# Mutating a nanobody against a HicB-like antitoxin

The starting design is a 122-residue nanobody that sits across a strand, a loop and a helix of its target, a HicB-like antitoxin domain-containing protein from Lactobacillaceae.

Target sequence: MKKPNVVSYPAIFDNQNNEGYYTVTFPDIPDTVSQGKTLEEAIHEAPDAIAIALPDYEKYPHSSDIQQIQAKNPDKIVRMVSVNMNAKM

Starting nanobody: QVQLQESGGGLVQAGGSLRLSCAASGTIFNIYSMGWYRQAPGKEREFVATIYRGGITNYADSVKGRFTISRDNAKNTVYLQMNSLKPEDTAVYYCAVKILIDPSSLLGKRYWGQGTQVTVSS

Folding the sequences together gives this model.
Amino acid sequence: MKKPNVVSYPAIFDNQNNEGYYTVTFPDIPDTVSQGKTLEEAIHEAPDAIAIALPDYEKYPHSSDIQQIQAKNPDKIVRMVSVNMNAKM
Amino acid sequence: QVQLQESGGGLVQAGGSLRLSCAASGTIFNIYSMGWYRQAPGKEREFVATIYRGGITNYADSVKGRFTISRDNAKNTVYLQMNSLKPEDTAVYYCAVKILIDPSSLLGKRYWGQGTQVTVSS
């Protein structure tokens, strides 16, 4: 039995055709999203989107291979996002 | 307590359109997101679309360009406009609403509707 403290998922950062902000989506957790005015803000806010969504799952989704996600999204920034699920939100 | 009332399902021919509605009622504040999931016979429930506070939307790849999610904040109602329907869209469609436990918390609770049947015939 395992009680993970940190989980990680690839996130896709989409500049929305240079509209001046980023939308952040998670291929493995499709029912959550975040955003930021800058890439730095979007990266900073992304862990909270994971933390909000995962408690709804009886079994956490599988975390995809970041290289495969990047290959499917060549024009977008893809990063691994980690969050400590034991931290109070 | 939150209750979800779905409507708008039915039988439609391929290429047709349907509009689903889901009204949320009860003790509602801090709605984080409202969305739609679907489950076809013999398959797992899958995500369809969601709309978040601030108006950001996300769609499953299989419905992008054909389905549009929207909401009426005054009525706490979410809509799913389904165009260019295909037999593969046949499923029970479930409304889901996620409400944050308190204004400062990112912890939330998801509520589900009872489902509405959508059947797309060839």

Numbering is sequential along each chain, not by an antibody scheme. Residues belong to the binder unless marked as the target's. All structures here are predicted, and the binding outcomes are computed from them, not measured.

Framework Y37 and F47 lie against target D31, while CDR2 follows the target from P30 to Q35. Y32 in CDR1 bridges target V33 and I52. CDR3 covers the target helix and forms salt bridges to target D31 and D56.

Each trial is compared with the template, the best design so far.

## Trial 1: Y52→T + N58→T

Y52 hydrogen-bonds to the backbone of target D31, T32 and V33, and N58 to that of target P30. According to the structural model, the pair decreases binding. No reliable pose emerges, perhaps because two short threonines cannot cover this loop.

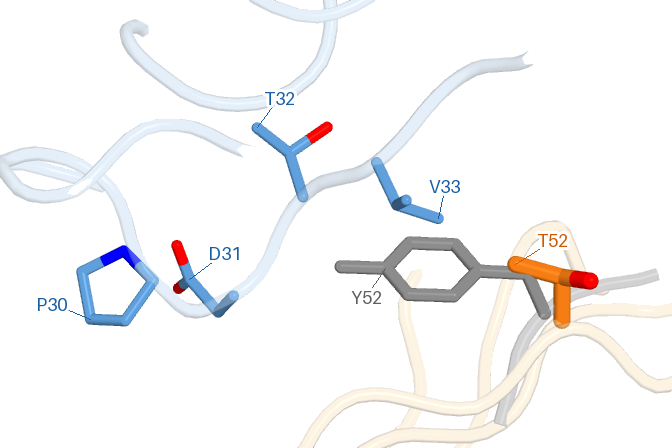
Y52→T on the template's pose near target P30 to V33, with the old side chain gray, the new one orange and target residues blue. The close-ups each come from a single predicted structure, whose polar contacts are dashed; the discussion ignores those that don't recur across predictions.

## Trial 2: Y32→I + K98→Y + S104→A

Y32 and K98 both touch target I52, K98 also pairs with target D56, and S104 has no steady contact. The variant shows much poorer predicted binding. Its placement is uncertain, and losing either the ring at 32 or the charge at 98 could be responsible.

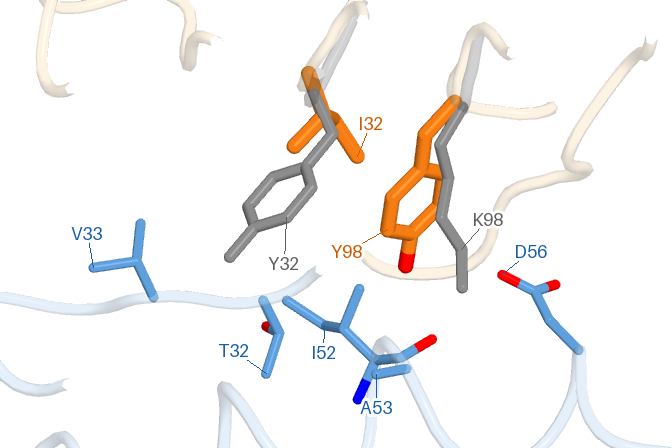
K98→Y and Y32→I on the template's pose, near target V33, I52 and D56.

## Trial 3: S104→H + R110→G

S104 has no regular partner, whereas R110 bridges target D31 and D56. This variant is predicted to be a weaker binder. It finds no clear pose, plausibly because glycine leaves those carboxylates short of a positive partner.

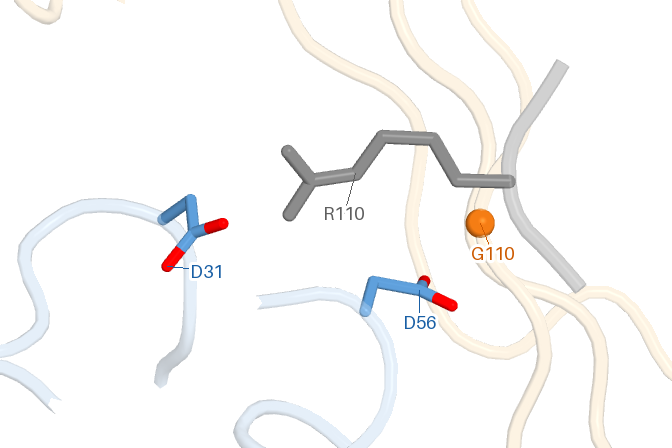
R110→G beside target D31 and D56.

## Trial 4: R53→D + G108→S

R53 makes no lasting contact, and G108 grazes target D56. The computed binding verdict is an improvement, so this becomes the template. D53 stays free, S108 brushes target I52 and N58 gains target V33, while Y32 and Y52 each lose hydrogen bonding. These contacts don't explain the gain.

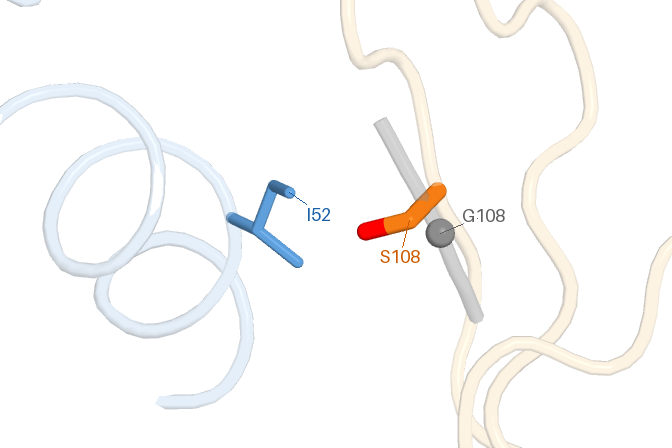
G108→S beside target I52.

## Trial 5: Y32→N + S108→I

Y32 rests on target I52, which S108 only skims. The prediction is that this pair may well bind far less tightly. No dependable pose results. Asparagine is probably a poor partner for an isoleucine, and I108 may add crowding.

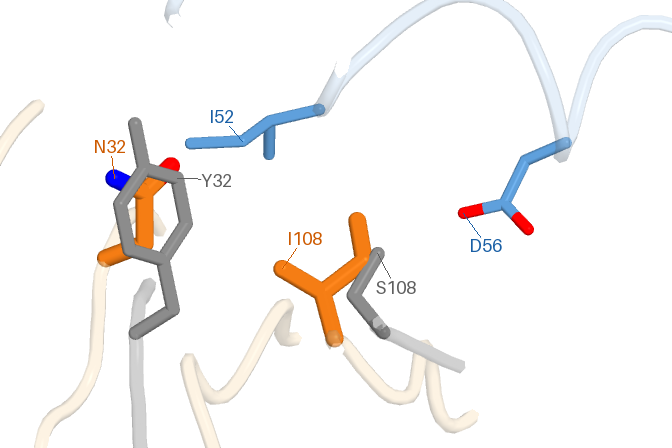
S108→I and Y32→N near target I52 and D56.

## Trial 6: Y32→L + Y52→E

These tyrosines sit against target I52 and V33, respectively. In the model, replacing both sharply decreases binding. The complex is poorly defined, perhaps because two rings disappear and a negative charge arrives near target D31.

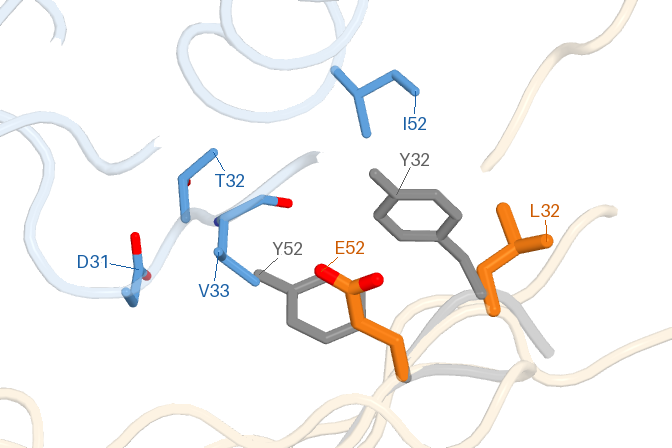
Y52→E and Y32→L on the template's pose, near target D31, V33 and I52.

## Trial 7: L106→V + R110→K

L106 leans on target D48 and I52, and R110 pairs with target D31 and D56. Predicted binding is essentially unchanged, and the template stays. V106 keeps its neighbours and adds target A51 and K88. K110 retains both salt bridges, suggesting that charge matters more than arginine's shape.

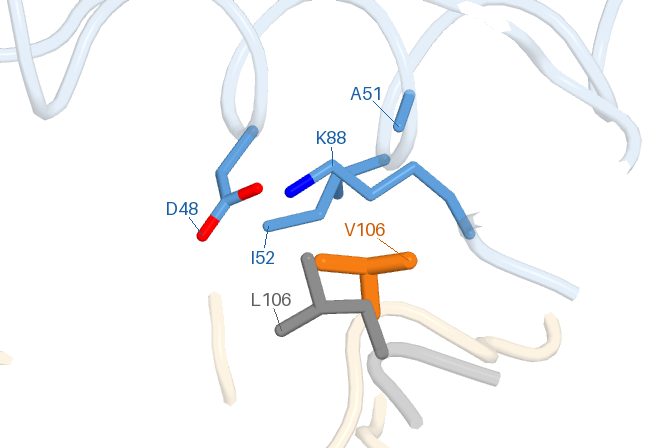
L106→V among target D48, A51, I52 and K88.

## Trial 8: K98→N + R110→Y

K98 and R110 supply the salt bridges to target D56 and, through R110, target D31. The variant is modelled as a far weaker binder. It has no convincing pose, most likely because neutral side chains cannot balance this acidic patch.

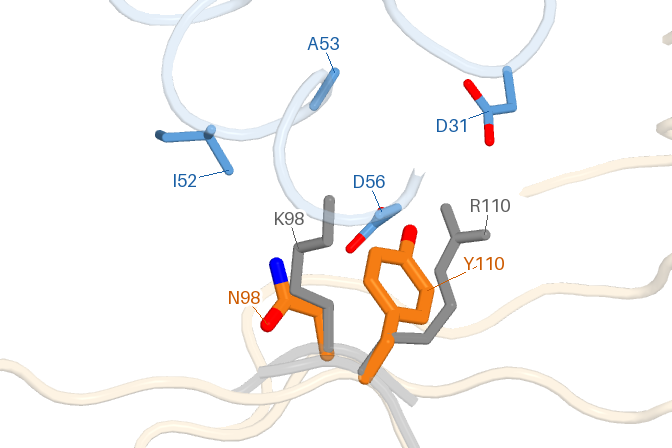
R110→Y and K98→N on the template's pose, near target D31, I52 and D56.

## Trial 9: Y32→R + R110→E

Y32 covers target I52, and R110 links target D31 and D56. The predicted verdict on binding is much worse. No pose is trustworthy. E110 would be expected to repel both aspartates, while R32 puts charge against a hydrophobic residue.

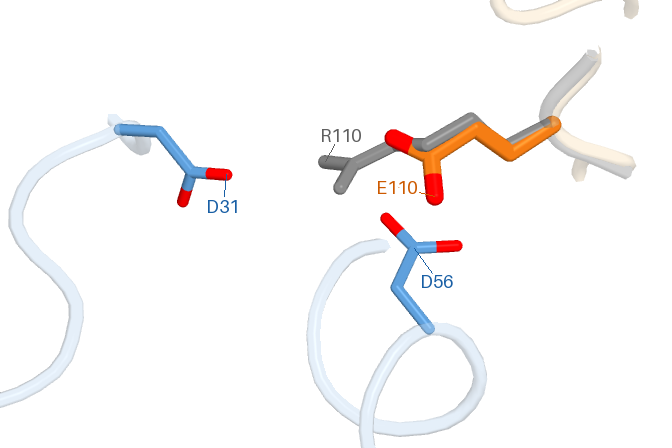
R110→E on the template's pose, beside target D31 and D56.

## Trial 10: Y32→S + I56→L

Y32 touches target I52, and I56 touches target Q35. By the model, this variant may well bind far less tightly. Its position is unresolved. Shrinking the ring to serine seems the likelier cause, although L56 could contribute.

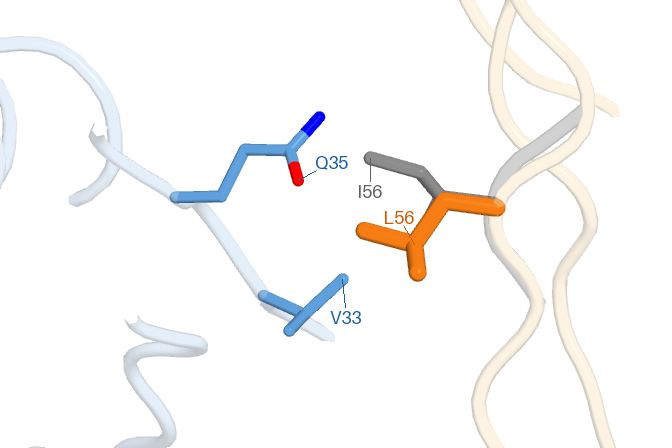
I56→L on the template's pose, near target V33 and Q35.

## Trial 11: Y32→F + N58→T

Y32 lies on target I52, while N58 contacts target V33 and hydrogen-bonds to the target P30 backbone. The model has binding about unaffected, so neither mutation is kept. F32 still meets target I52, and T58 trades the hydrogen bond for packing against target D31 and V33. Apparently the ring at 32 matters more than its hydroxyl.

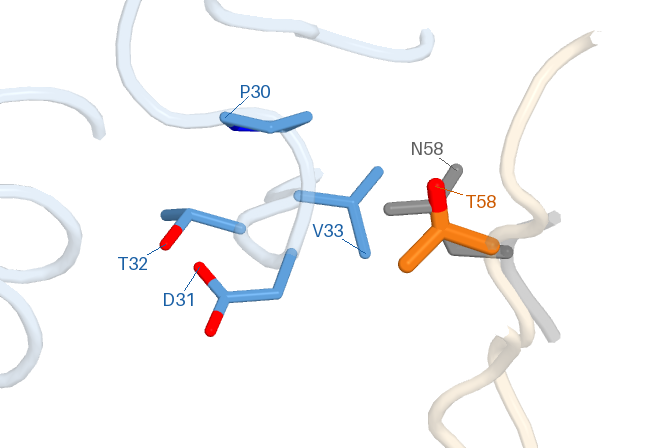
N58→T beside target P30 to V33.

## Trial 12: Y32→L + L106→Y

Both original residues contact target I52, and L106 also reaches target D48. The variant shows far poorer computed binding. No firm pose appears. Every non-aromatic residue at 32 has so far accompanied a large drop, which implicates the ring, though always alongside other mutations.

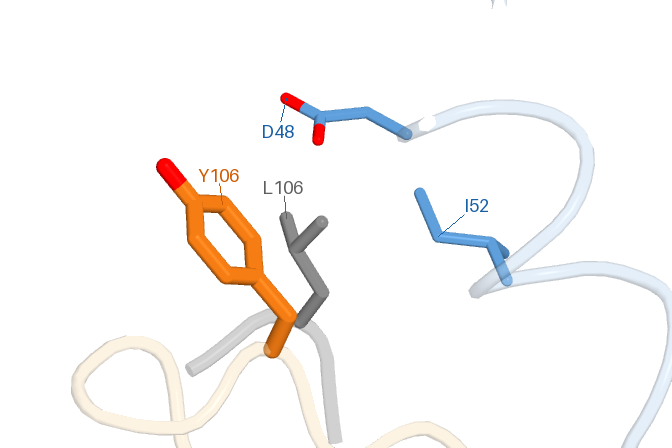
L106→Y on the template's pose, beside target D48 and I52.

## Trial 13: I56→A + K98→R

I56 rests against target Q35, and K98 engages target I52 and D56. This variant is predicted to be a far stronger binder and becomes the template.

R98 preserves the lysine's contacts. A56 adds target T23 and a backbone hydrogen bond to target Q35. Y32 regains its bond to the target V33 backbone, T50 meets target V33, and Y52 reaches target S34. The smaller residue may let CDR2 settle against the strand, but arginine's share cannot be separated.

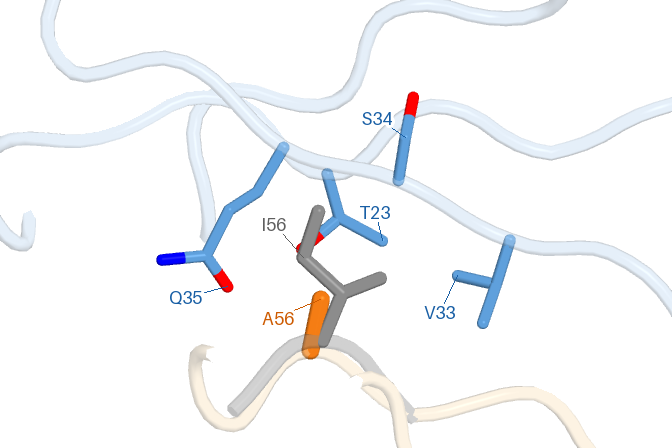
I56→A, with the old binder laid onto the new pose, near target T23, V33, S34 and Q35.

## Trial 14: Y52→L + L100→P

Y52 spans target V33, S34 and Q35, and L100 touches target I52. The modelled binding verdict is far worse. L52 no longer reaches target Q35, P100 has no steady contact, and T50 and A56 lose packing. Proline may distort CDR3 as well as uncover target I52.

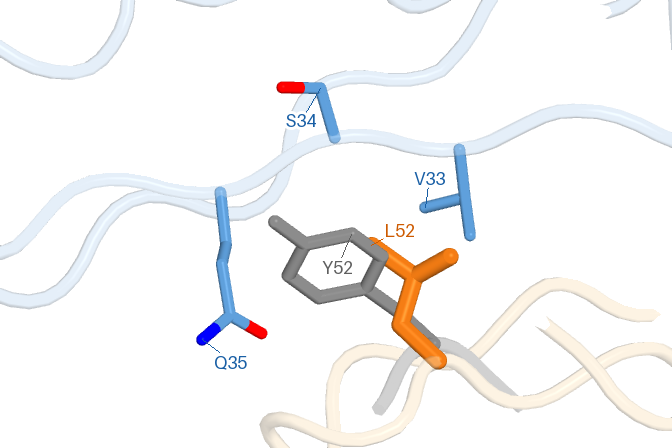
Y52→L beside target V33, S34 and Q35.

## Trial 15: Y52→L + G54→L

Y52 lies along target V33 to Q35, and G54's backbone hydrogen-bonds to target Q35. The pair is expected to bind about as tightly as the template, which stays.

L52 covers the same stretch. L54 keeps the backbone bond and packs against target Y21, Q35 and K37, though Y32, A56 and R98 lose hydrogen bonds. This points toward proline as the previous trial's problem, unless L54 is compensating here.

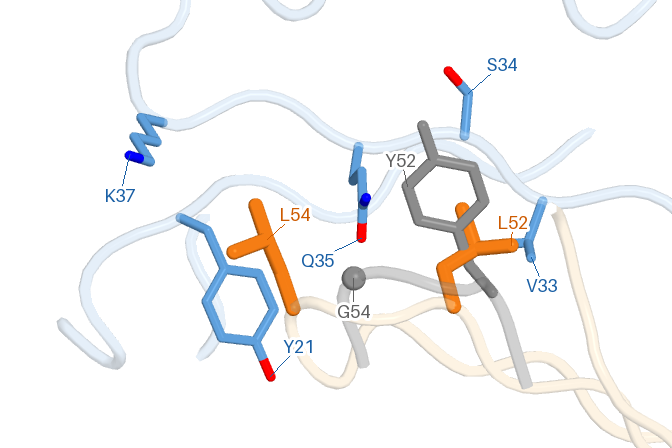
Y52→L and G54→L near target Y21, V33, Q35 and K37.

## Trial 16: T50→W + S108→M

T50 contacts target V33, and S108 grazes target I52. According to the model, these mutations greatly decrease binding. W50 hydrogen-bonds to the target D31 backbone and M108 presses on target I52, but G54 and A56 lose their backbone bonds to target Q35. The added bulk probably pushes CDR2 off the strand.

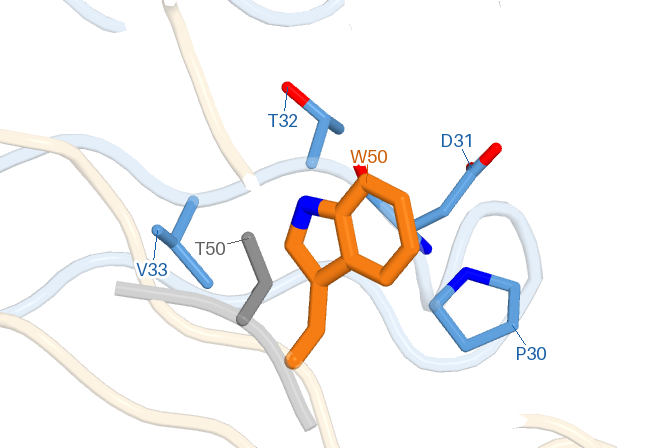
T50→W beside target P30 to V33.

## Trial 17: T57→A + L100→I + I101→L

T57 brushes target T23, T25 and V33, L100 meets target I52, and I101 has no steady partner. The variant shows better predicted binding and becomes the template. I100 still meets target I52, A57 skims target T23 and V33, and L101 remains free. Such similar contacts leave the gain unexplained.

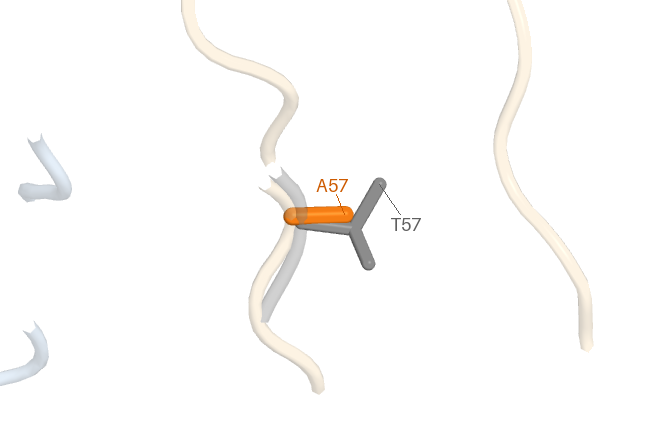
T57→A, with no target residue close enough to draw.

## Trial 18: G54→A + L106→Y

G54 bonds to target Q35 through its backbone, and L106 sits on target D48 and I52. The variant is a weaker binder in the prediction, so the template stands. Y106 adds target A51 and a hydrogen bond to target D48, but A54 merely packs against target Q35. The lost backbone bond may matter, though size alone is an unlikely cause, since L54 kept it.

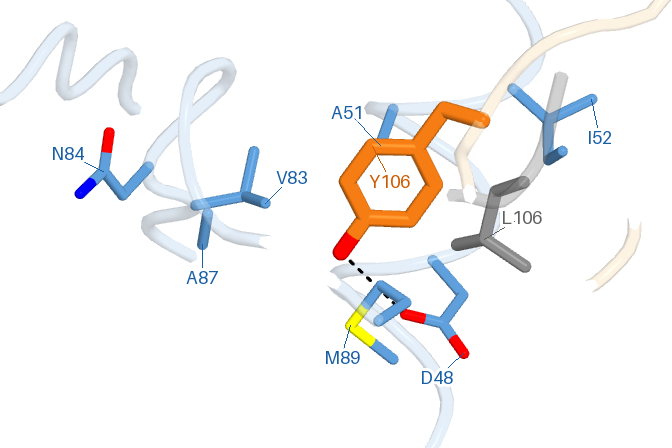
L106→Y near target D48, A51, I52 and M89.

## The final design

The best design comes from trial 17 and carries R53→D + I56→A + T57→A + K98→R + L100→I + I101→L + G108→S. It is predicted to bind far better than the start, with a confidently modelled interface.

Final sequence: QVQLQESGGGLVQAGGSLRLSCAASGTIFNIYSMGWYRQAPGKEREFVATIYDGGAANYADSVKGRFTISRDNAKNTVYLQMNSLKPEDTAVYYCAVRIILDPSSLLSKRYWGQGTQVTVSS

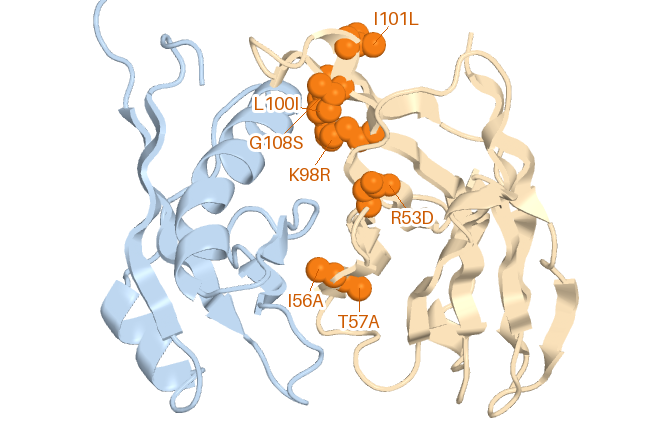
The final complex, with the target pale blue, the binder pale orange and side chains that differ from the start as orange spheres.

## What this target wants

The predictions favor positive charges at binder positions 98 and 110, facing target D56 and D31. Lysine or arginine can make these salt bridges, and the best design uses arginine at both.

Around target I52, they favor an aromatic ring at 32 and aliphatic side chains at 100 and 106. Framework Y37 and F47 support the contact with target D31 but were never varied.

Along target V33 to Q35, they favor a close-fitting CDR2, with tyrosine at 52 (or leucine, alongside L54), alanine at 56, and backbone hydrogen bonds from positions 54 to 56 to target Q35.

They argue against neutral or acidic residues at 98 and 110, non-aromatic residues at 32, proline at 100, tyrosine at 106, and bulk at 50 or 108. Every trial combined mutations, so these preferences are inferred from patterns across variants.